Design review of a minibinder against a bacterial glutathione synthetase ATP-binding domain

The target is a prokaryotic glutathione synthetase ATP-binding domain-containing protein.

Target sequence: MQPFLPRVLDEGEYSVIFFLGEYSHALLKTPKHGDFRVQEEHGGRITRVHATDALLDAARRALAPVAPVPLYARADFVRDDGAFLLMELELIEPALYFRMDESAPARFADALVAWMAEVSI

Starting binder sequence: GLEYTIRIRRSRDRRGRINYHIVIPLRQPDPDDPGVIRERHVNVDIDADRDLIIIRERYRRVQ

None of these binders has been made or assayed; all structures and binding effects are computed.

1. The candidate p.Tyr4His/p.Tyr20Ala replaces a tyrosine that hydrogen-bonds to target Asp110 and touches Val113, and another that rests on target Pro105. Relative to the parent sequence, it is predicted to strongly disfavor complex formation. No reliable binding arrangement emerges. Alanine may leave Pro105 uncovered, although the two effects cannot be separated here.

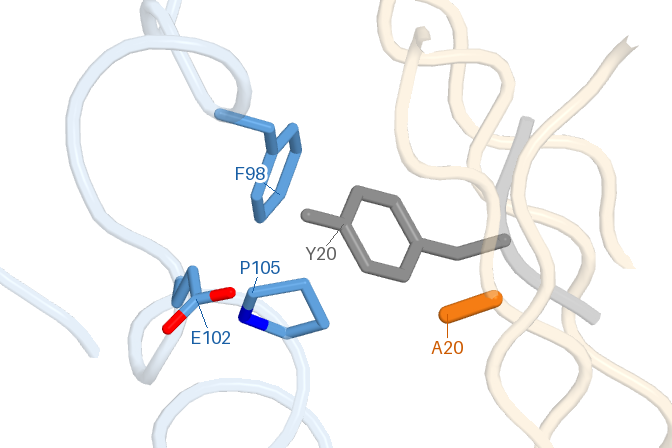
The p.Tyr20Ala site near target Phe98, Glu102 and Pro105, with the old side chain gray, the new one orange and target residues blue. The close-ups each come from a single predicted structure, whose polar contacts are dashed; some don't hold up in repeat predictions, and the text doesn't count them.

2. In p.Arg10Thr/p.Ile55Phe, the original arginine forms a salt bridge with target Glu102 and the isoleucine contacts target Leu112. With these substitutions, the predicted complex is weaker. Binder Thr10 makes no lasting contact and Phe55 keeps Leu112, while binder Ile53 loses target Phe108, suggesting that the ring disturbs neighboring packing.

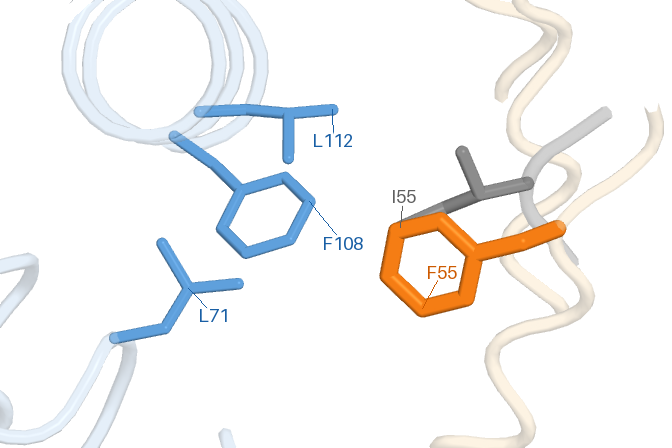
The p.Ile55Phe site beside target Leu71, Phe108 and Leu112.

3. The candidate p.Arg10Gln/p.Ile24Thr/p.Arg40Lys/p.Ile53Phe alters residues that respectively meet target Glu102, Ala109 and Val113, the edge of Met116, and Phe98 and Phe108. Built from the parent sequence, it is predicted to be a much weaker binder. Its placement is uncertain. A polar threonine and a bulky ring could each upset a close hydrophobic fit.

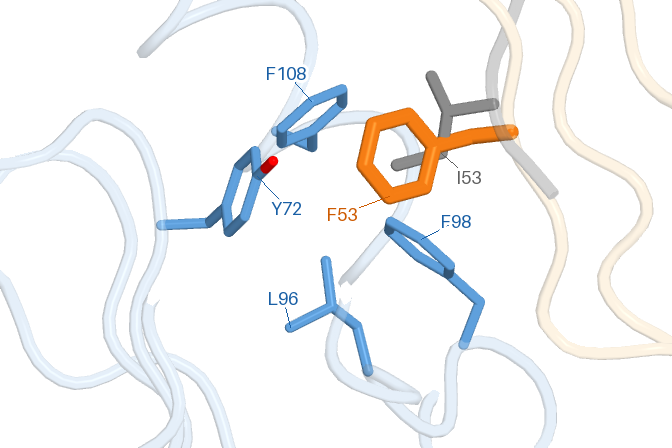
The p.Ile53Phe site among target Tyr72, Leu96, Phe98 and Phe108.

4. In p.Ile6Trp/p.Ile8Met/p.Arg40Phe/p.Ala48Gln, the outgoing residues respectively touch target Ala109 and Asp110, Ala106, Met116 (marginally), and Phe98 and Arg99. The predicted outcome is no real change in binding, so the parent sequence stays. Binder Trp6 spreads along the target helix and hydrogen-bonds to Asp110, Met8 shifts to target Pro105, and Gln48 bonds to the target Phe98 backbone. These gains may be offset by the loss of binder Tyr4's hydrogen bond and Arg10's salt bridge.

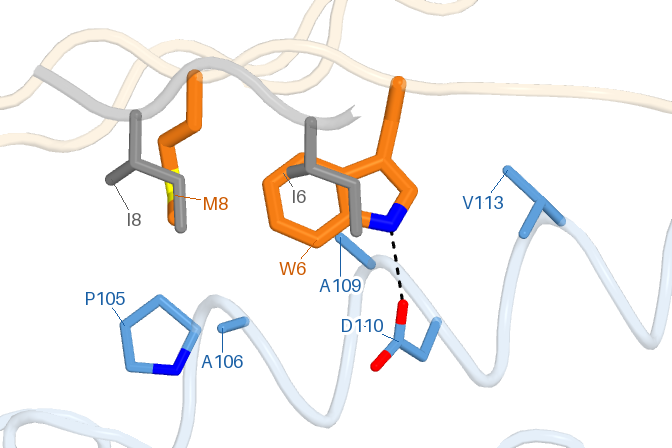
The p.Ile6Trp/p.Ile8Met sites along target Pro105, Ala106, Ala109, Asp110 and Val113.

5. The candidate p.Tyr20Lys/p.Asp49Asn changes the ring on target Pro105 and a loop aspartate that grazes target Arg99. If tested, it should come out far behind the parent sequence. The model cannot dock it convincingly. Flexible, charged lysine is probably a poor replacement for an aromatic face against proline.

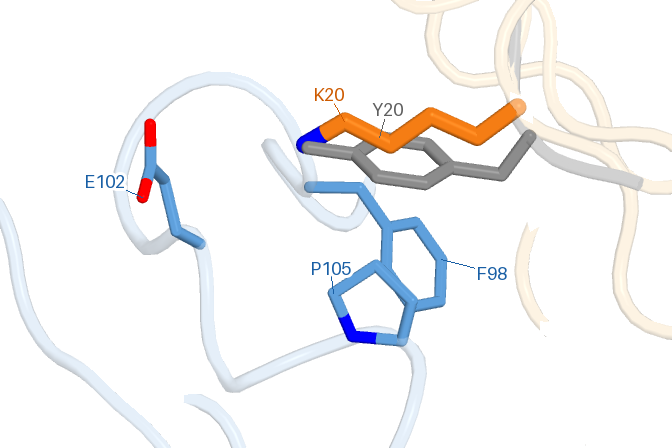
The p.Tyr20Lys site near target Phe98, Glu102 and Pro105.

6. In p.Ile8Leu/p.Arg10Glu/p.Ile24Lys/p.Asp51Tyr, the first three positions contact target Ala106, Glu102, and Ala109 and Val113; binder Asp51 hydrogen-bonds to the backbone of target Tyr97 and Phe98. Once these substitutions are in, affinity is expected to be far lower. No dependable complex forms in the model. Plausible causes include charge repulsion at Glu102, lysine on a nonpolar patch and lost backbone bonds.

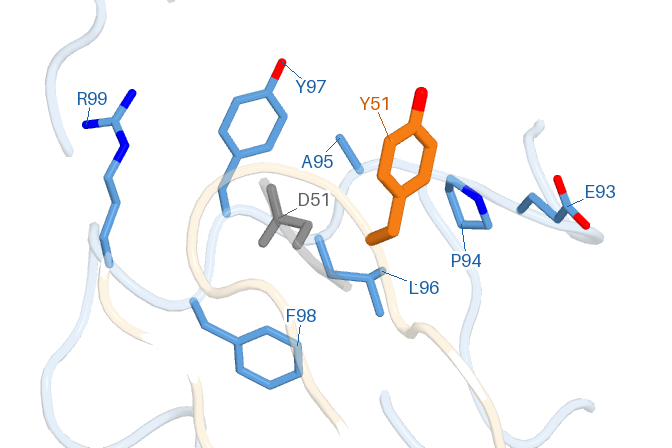
The p.Asp51Tyr site beside the target segment from Glu93 to Arg99.

7. The candidate p.Tyr4His/p.Ile6Gly/p.Ile46Leu/p.Ile55Val changes residues lying against target Asp110 and Val113, Ala109 and Asp110, Phe98, and Leu112, respectively. Relative to the parent sequence, it seems in the model to disfavor complex formation heavily. Its position is unresolved. Glycine removes a packing side chain and may destabilize the first strand, while valine shortens another contact.

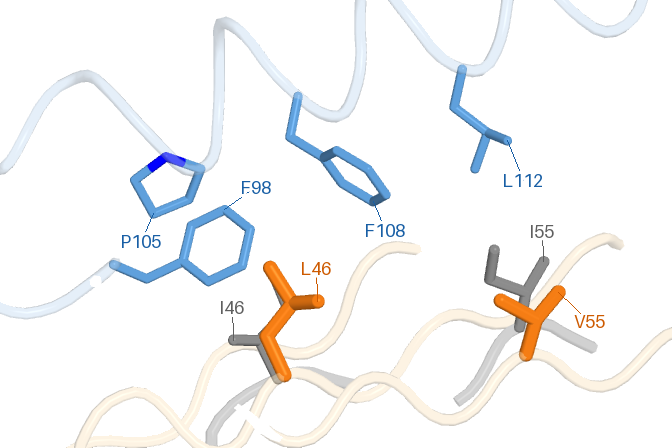
The p.Ile46Leu/p.Ile55Val sites near target Phe98, Pro105, Phe108 and Leu112.

8. In p.Ile46Leu/p.Asp49Glu, the isoleucine sits against target Phe98 and the aspartate just reaches target Arg99. When these substitutions are introduced, the modelled complex is weaker. Yet binder Leu46 adds target Pro105, and Glu49 forms a salt bridge with Arg99. The contacts do not explain the loss; the strand may prefer β-branched isoleucine.

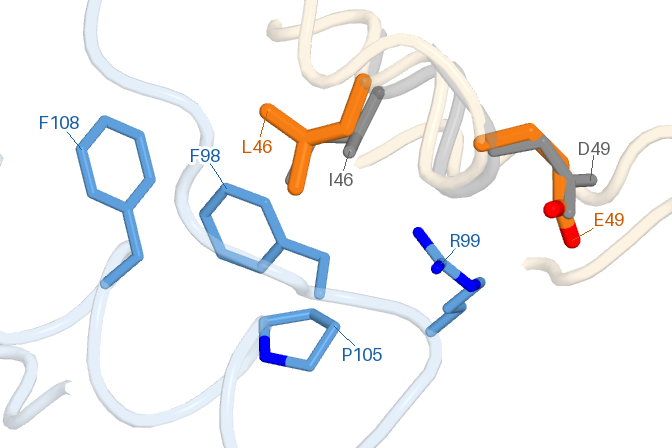
The p.Ile46Leu/p.Asp49Glu sites near target Phe98, Arg99, Pro105 and Phe108.

9. The candidate p.Arg10Trp/p.Tyr20Phe/p.Ala48Leu/p.Asp49Pro replaces the partners of target Glu102 and Pro105, plus two loop residues by target Phe98 and Arg99. It is computed to be a far weaker binder than the parent sequence. No trustworthy arrangement is found. Proline may distort the loop, and the missing tyrosine hydroxyl could also matter.

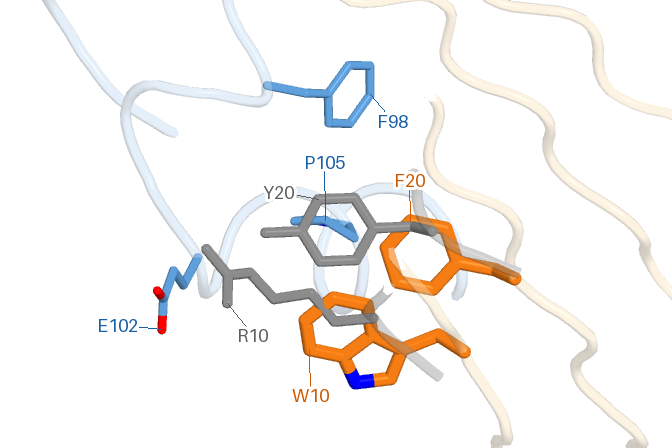
The p.Arg10Trp/p.Tyr20Phe sites, laid onto the earlier design's pose, near target Phe98, Glu102 and Pro105.

10. In p.Tyr4Leu/p.Asp51Phe, both outgoing residues form hydrogen bonds, tyrosine to target Asp110 and aspartate to the target Tyr97 and Phe98 backbone. The predicted outcome is a loss of binding. Binder Leu4 keeps target Val113, while Phe51 moves to target Glu93 and Pro94, and binder Ile24 and Leu26 give up helix contacts. A ring cannot replace the carboxylate's backbone bonds, which probably help seat the binder.

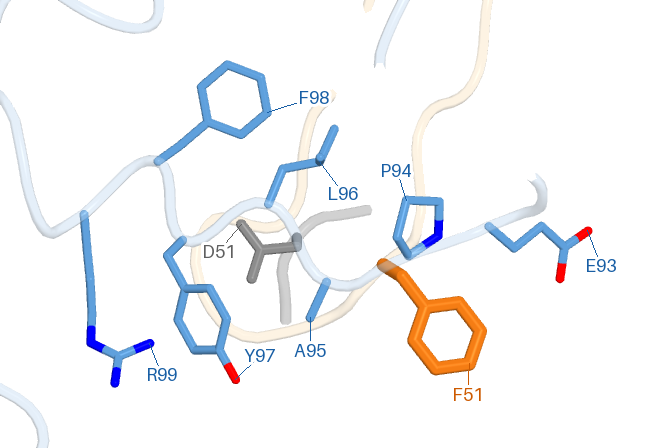
The p.Asp51Phe site beside the target segment from Glu93 to Arg99.

11. In p.Tyr4His/p.His21Lys/p.Leu52Ile/p.Ile53Leu, binder Tyr4 meets target Asp110 and Val113, Ile53 meets target Phe98 and Phe108, and the other two have no steady partner. If tested, this candidate should come out ahead, and it becomes the parent sequence. Binder His4 keeps Val113, Leu53 spans target Tyr72 and Phe108, and binder Leu2 and Leu26 gain target Met116, although binder Asp51 loses its bond to Phe98. Better hydrophobic seating may explain the gain, but no substitution can be credited alone. Histidine at position 4 is evidently compatible, which points suspicion at its companions in candidates 1 and 7.

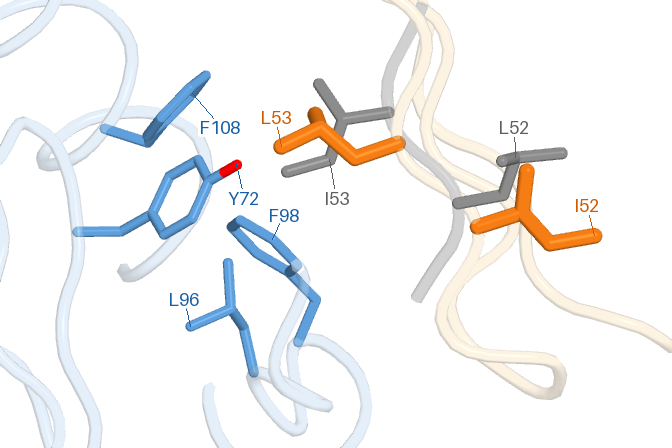
The p.Leu52Ile/p.Ile53Leu sites near target Tyr72, Leu96, Phe98 and Phe108.

12. The candidate p.Ile54Gln/p.Glu57Arg changes a fourth-strand isoleucine with no steady target contact and a glutamate that brushes target Met116. With both in the sequence, predicted affinity is lower. Neither new residue engages the target, so the cost may lie in the binder's own sheet.

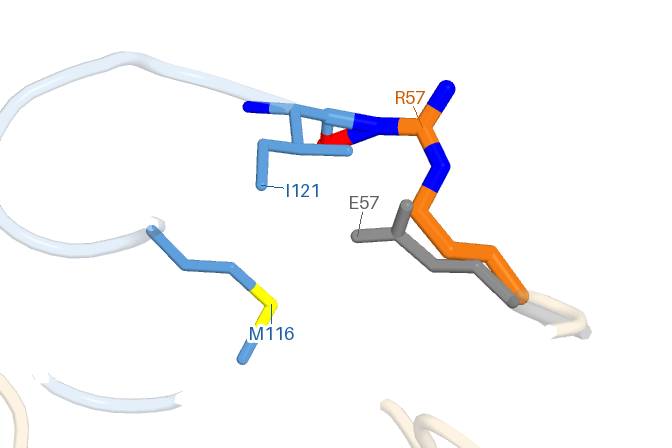
The p.Glu57Arg site near target Met116 and Ile121.

13. The candidate p.Ile37Thr/p.Tyr59Glu changes two strand residues that make no lasting contact with the target. Relative to the parent sequence, it is predicted to favor complex formation, and it is carried forward as the new parent. The replacements also stay clear of the target, so contacts offer no explanation. More polar side chains may suit these parts of the binder's fold.

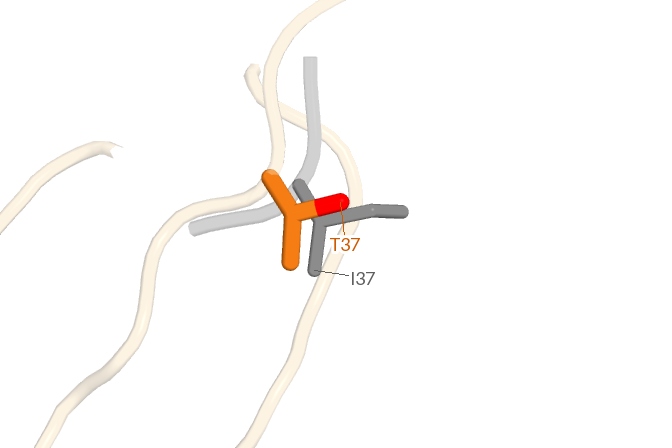
The p.Ile37Thr site, with no target residue close enough to be drawn.

14. In p.Ile18Ser/p.Ala48Leu, the isoleucine has no regular target partner, and the alanine touches target Phe98 and Arg99. When these are introduced, the predicted complex is essentially no different, and the parent sequence is kept. Binder Leu48 meets the same target residues as alanine, so its extra bulk seems to add little.

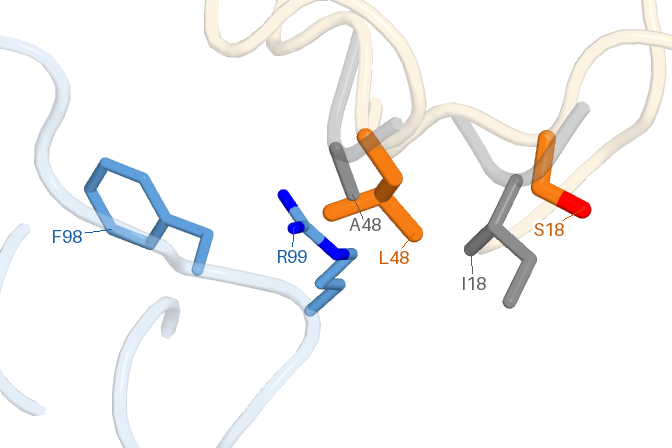
The p.Ile18Ser/p.Ala48Leu sites, shown with target Phe98 and Arg99.

15. The candidate p.Tyr20Phe/p.Ile24Phe/p.Val44Tyr/p.Ala48Phe replaces residues facing target Pro105, Ala109 and Val113, Phe108, and Phe98 and Arg99, respectively. Toward the target, it is predicted to be much the weaker binder. The model finds no settled placement. Three added rings probably crowd a surface fitted to smaller aliphatic side chains.

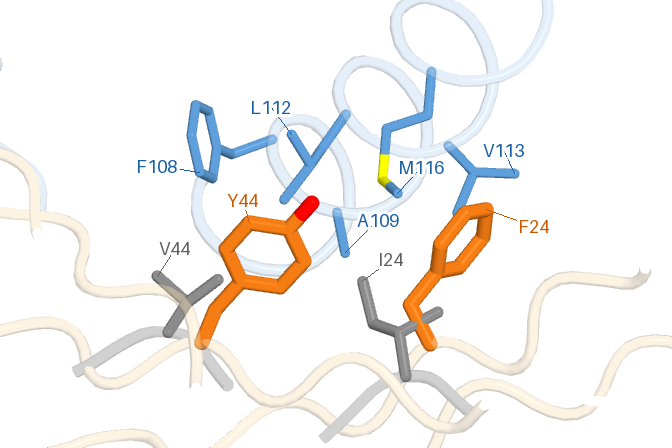
The p.Ile24Phe/p.Val44Tyr sites, laid onto the earlier design's pose, against target Phe108, Ala109, Leu112, Val113 and Met116.

16. In p.Ile24Ala/p.Gln28Tyr/p.Arg40Gln/p.Ile46Leu, binder Ile24 covers target Ala109 and Val113, Ile46 contacts target Phe98, and the other two skim target Ser120. The computed outcome is a large loss of binding, with no credible docked structure. Every replacement of binder Ile24, whether smaller, larger, polar or charged, has accompanied such a loss, suggesting an exacting fit, though none is isolated.

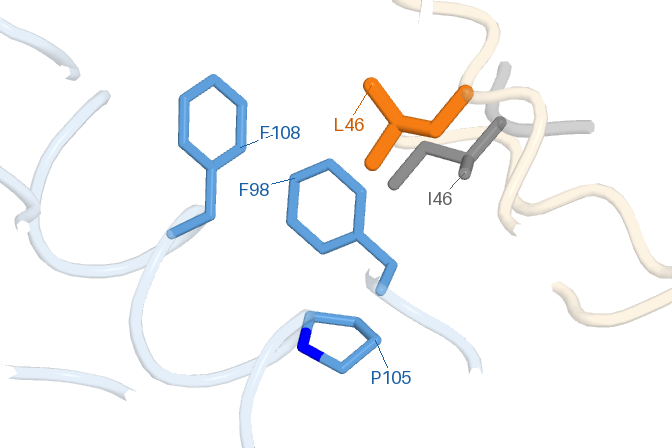
The p.Ile46Leu site near target Phe98, Pro105 and Phe108.

17. The candidate p.Asn19Leu/p.Ala48Leu changes a second-strand asparagine without a steady target contact and the alanine against target Phe98 and Arg99. If tested, it should fall far behind the parent sequence. The contacts at both positions are unchanged and do not account for this. Because binder Leu48 is tolerated in candidate 14, Leu19 is the likelier cause, perhaps through the fold.

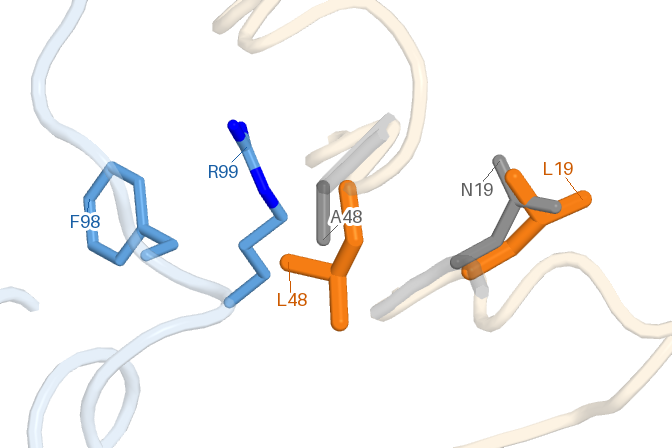
The p.Asn19Leu/p.Ala48Leu sites, shown with target Phe98 and Arg99.

18. In p.His4Trp/p.Gln28Lys, the histidine rests on target Val113 and the glutamine lightly touches target Ser120. Once these are in the sequence, affinity is expected to be much lower. Binder Trp4 keeps Val113 and Lys28 has no steady partner, while binder Leu2 loses target Met116 and Ala117. The larger ring may push the binder's N-terminus off the helix.

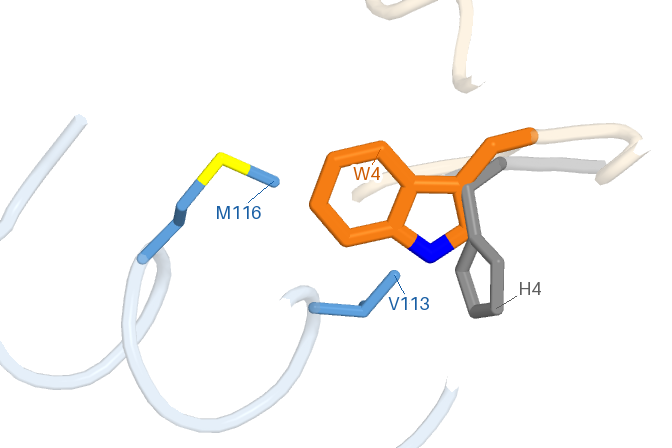
The p.His4Trp site beside target Val113 and Met116.

The best design is candidate 13, which is predicted to bind far better than the start and has a confidently modelled interface. It carries p.Tyr4His/p.His21Lys/p.Ile37Thr/p.Leu52Ile/p.Ile53Leu/p.Tyr59Glu.

Final binder sequence: GLEHTIRIRRSRDRRGRINYKIVIPLRQPDPDDPGVTRERHVNVDIDADRDILIIRERERRVQ

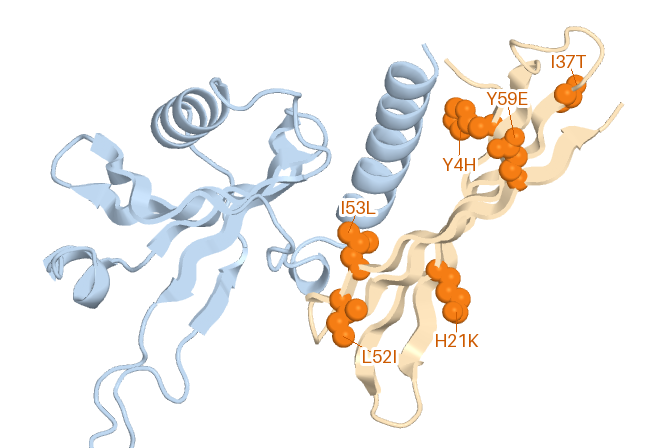
The whole final complex, with the target pale blue, the binder pale orange and side chains that differ from the start as orange spheres.

The predictions favor a largely aliphatic sheet laid against the target helix from Pro105 to Ala117. Binder Ile6, Ile8, Ile22 and Ile24 cover the target's Pro105, Ala106, Ala109 and Val113, with binder Tyr20 also on Pro105 and His4 on Val113. Binder Leu2, Leu26 and Val42 gather around target Met116, while binder Val44, Leu53 and Ile55 meet target Phe108. At target Phe98, binder Ile46 and Ala48 suffice, and binder Asp51 supplies a carboxylate for the target Tyr97 backbone. The starting side-chain bonds from binder positions 4 and 10 to target Asp110 and Glu102 are absent from the final interface and appear dispensable.

Although no substitution is tested alone, the predictions favor keeping binder Tyr20, Ile24, Ile46 and Asp51, and avoiding charge or glycine in the hydrophobic face and extra rings near target Phe108. Added contacts do not reliably improve predicted binding, and positions away from the target can shift it in either direction.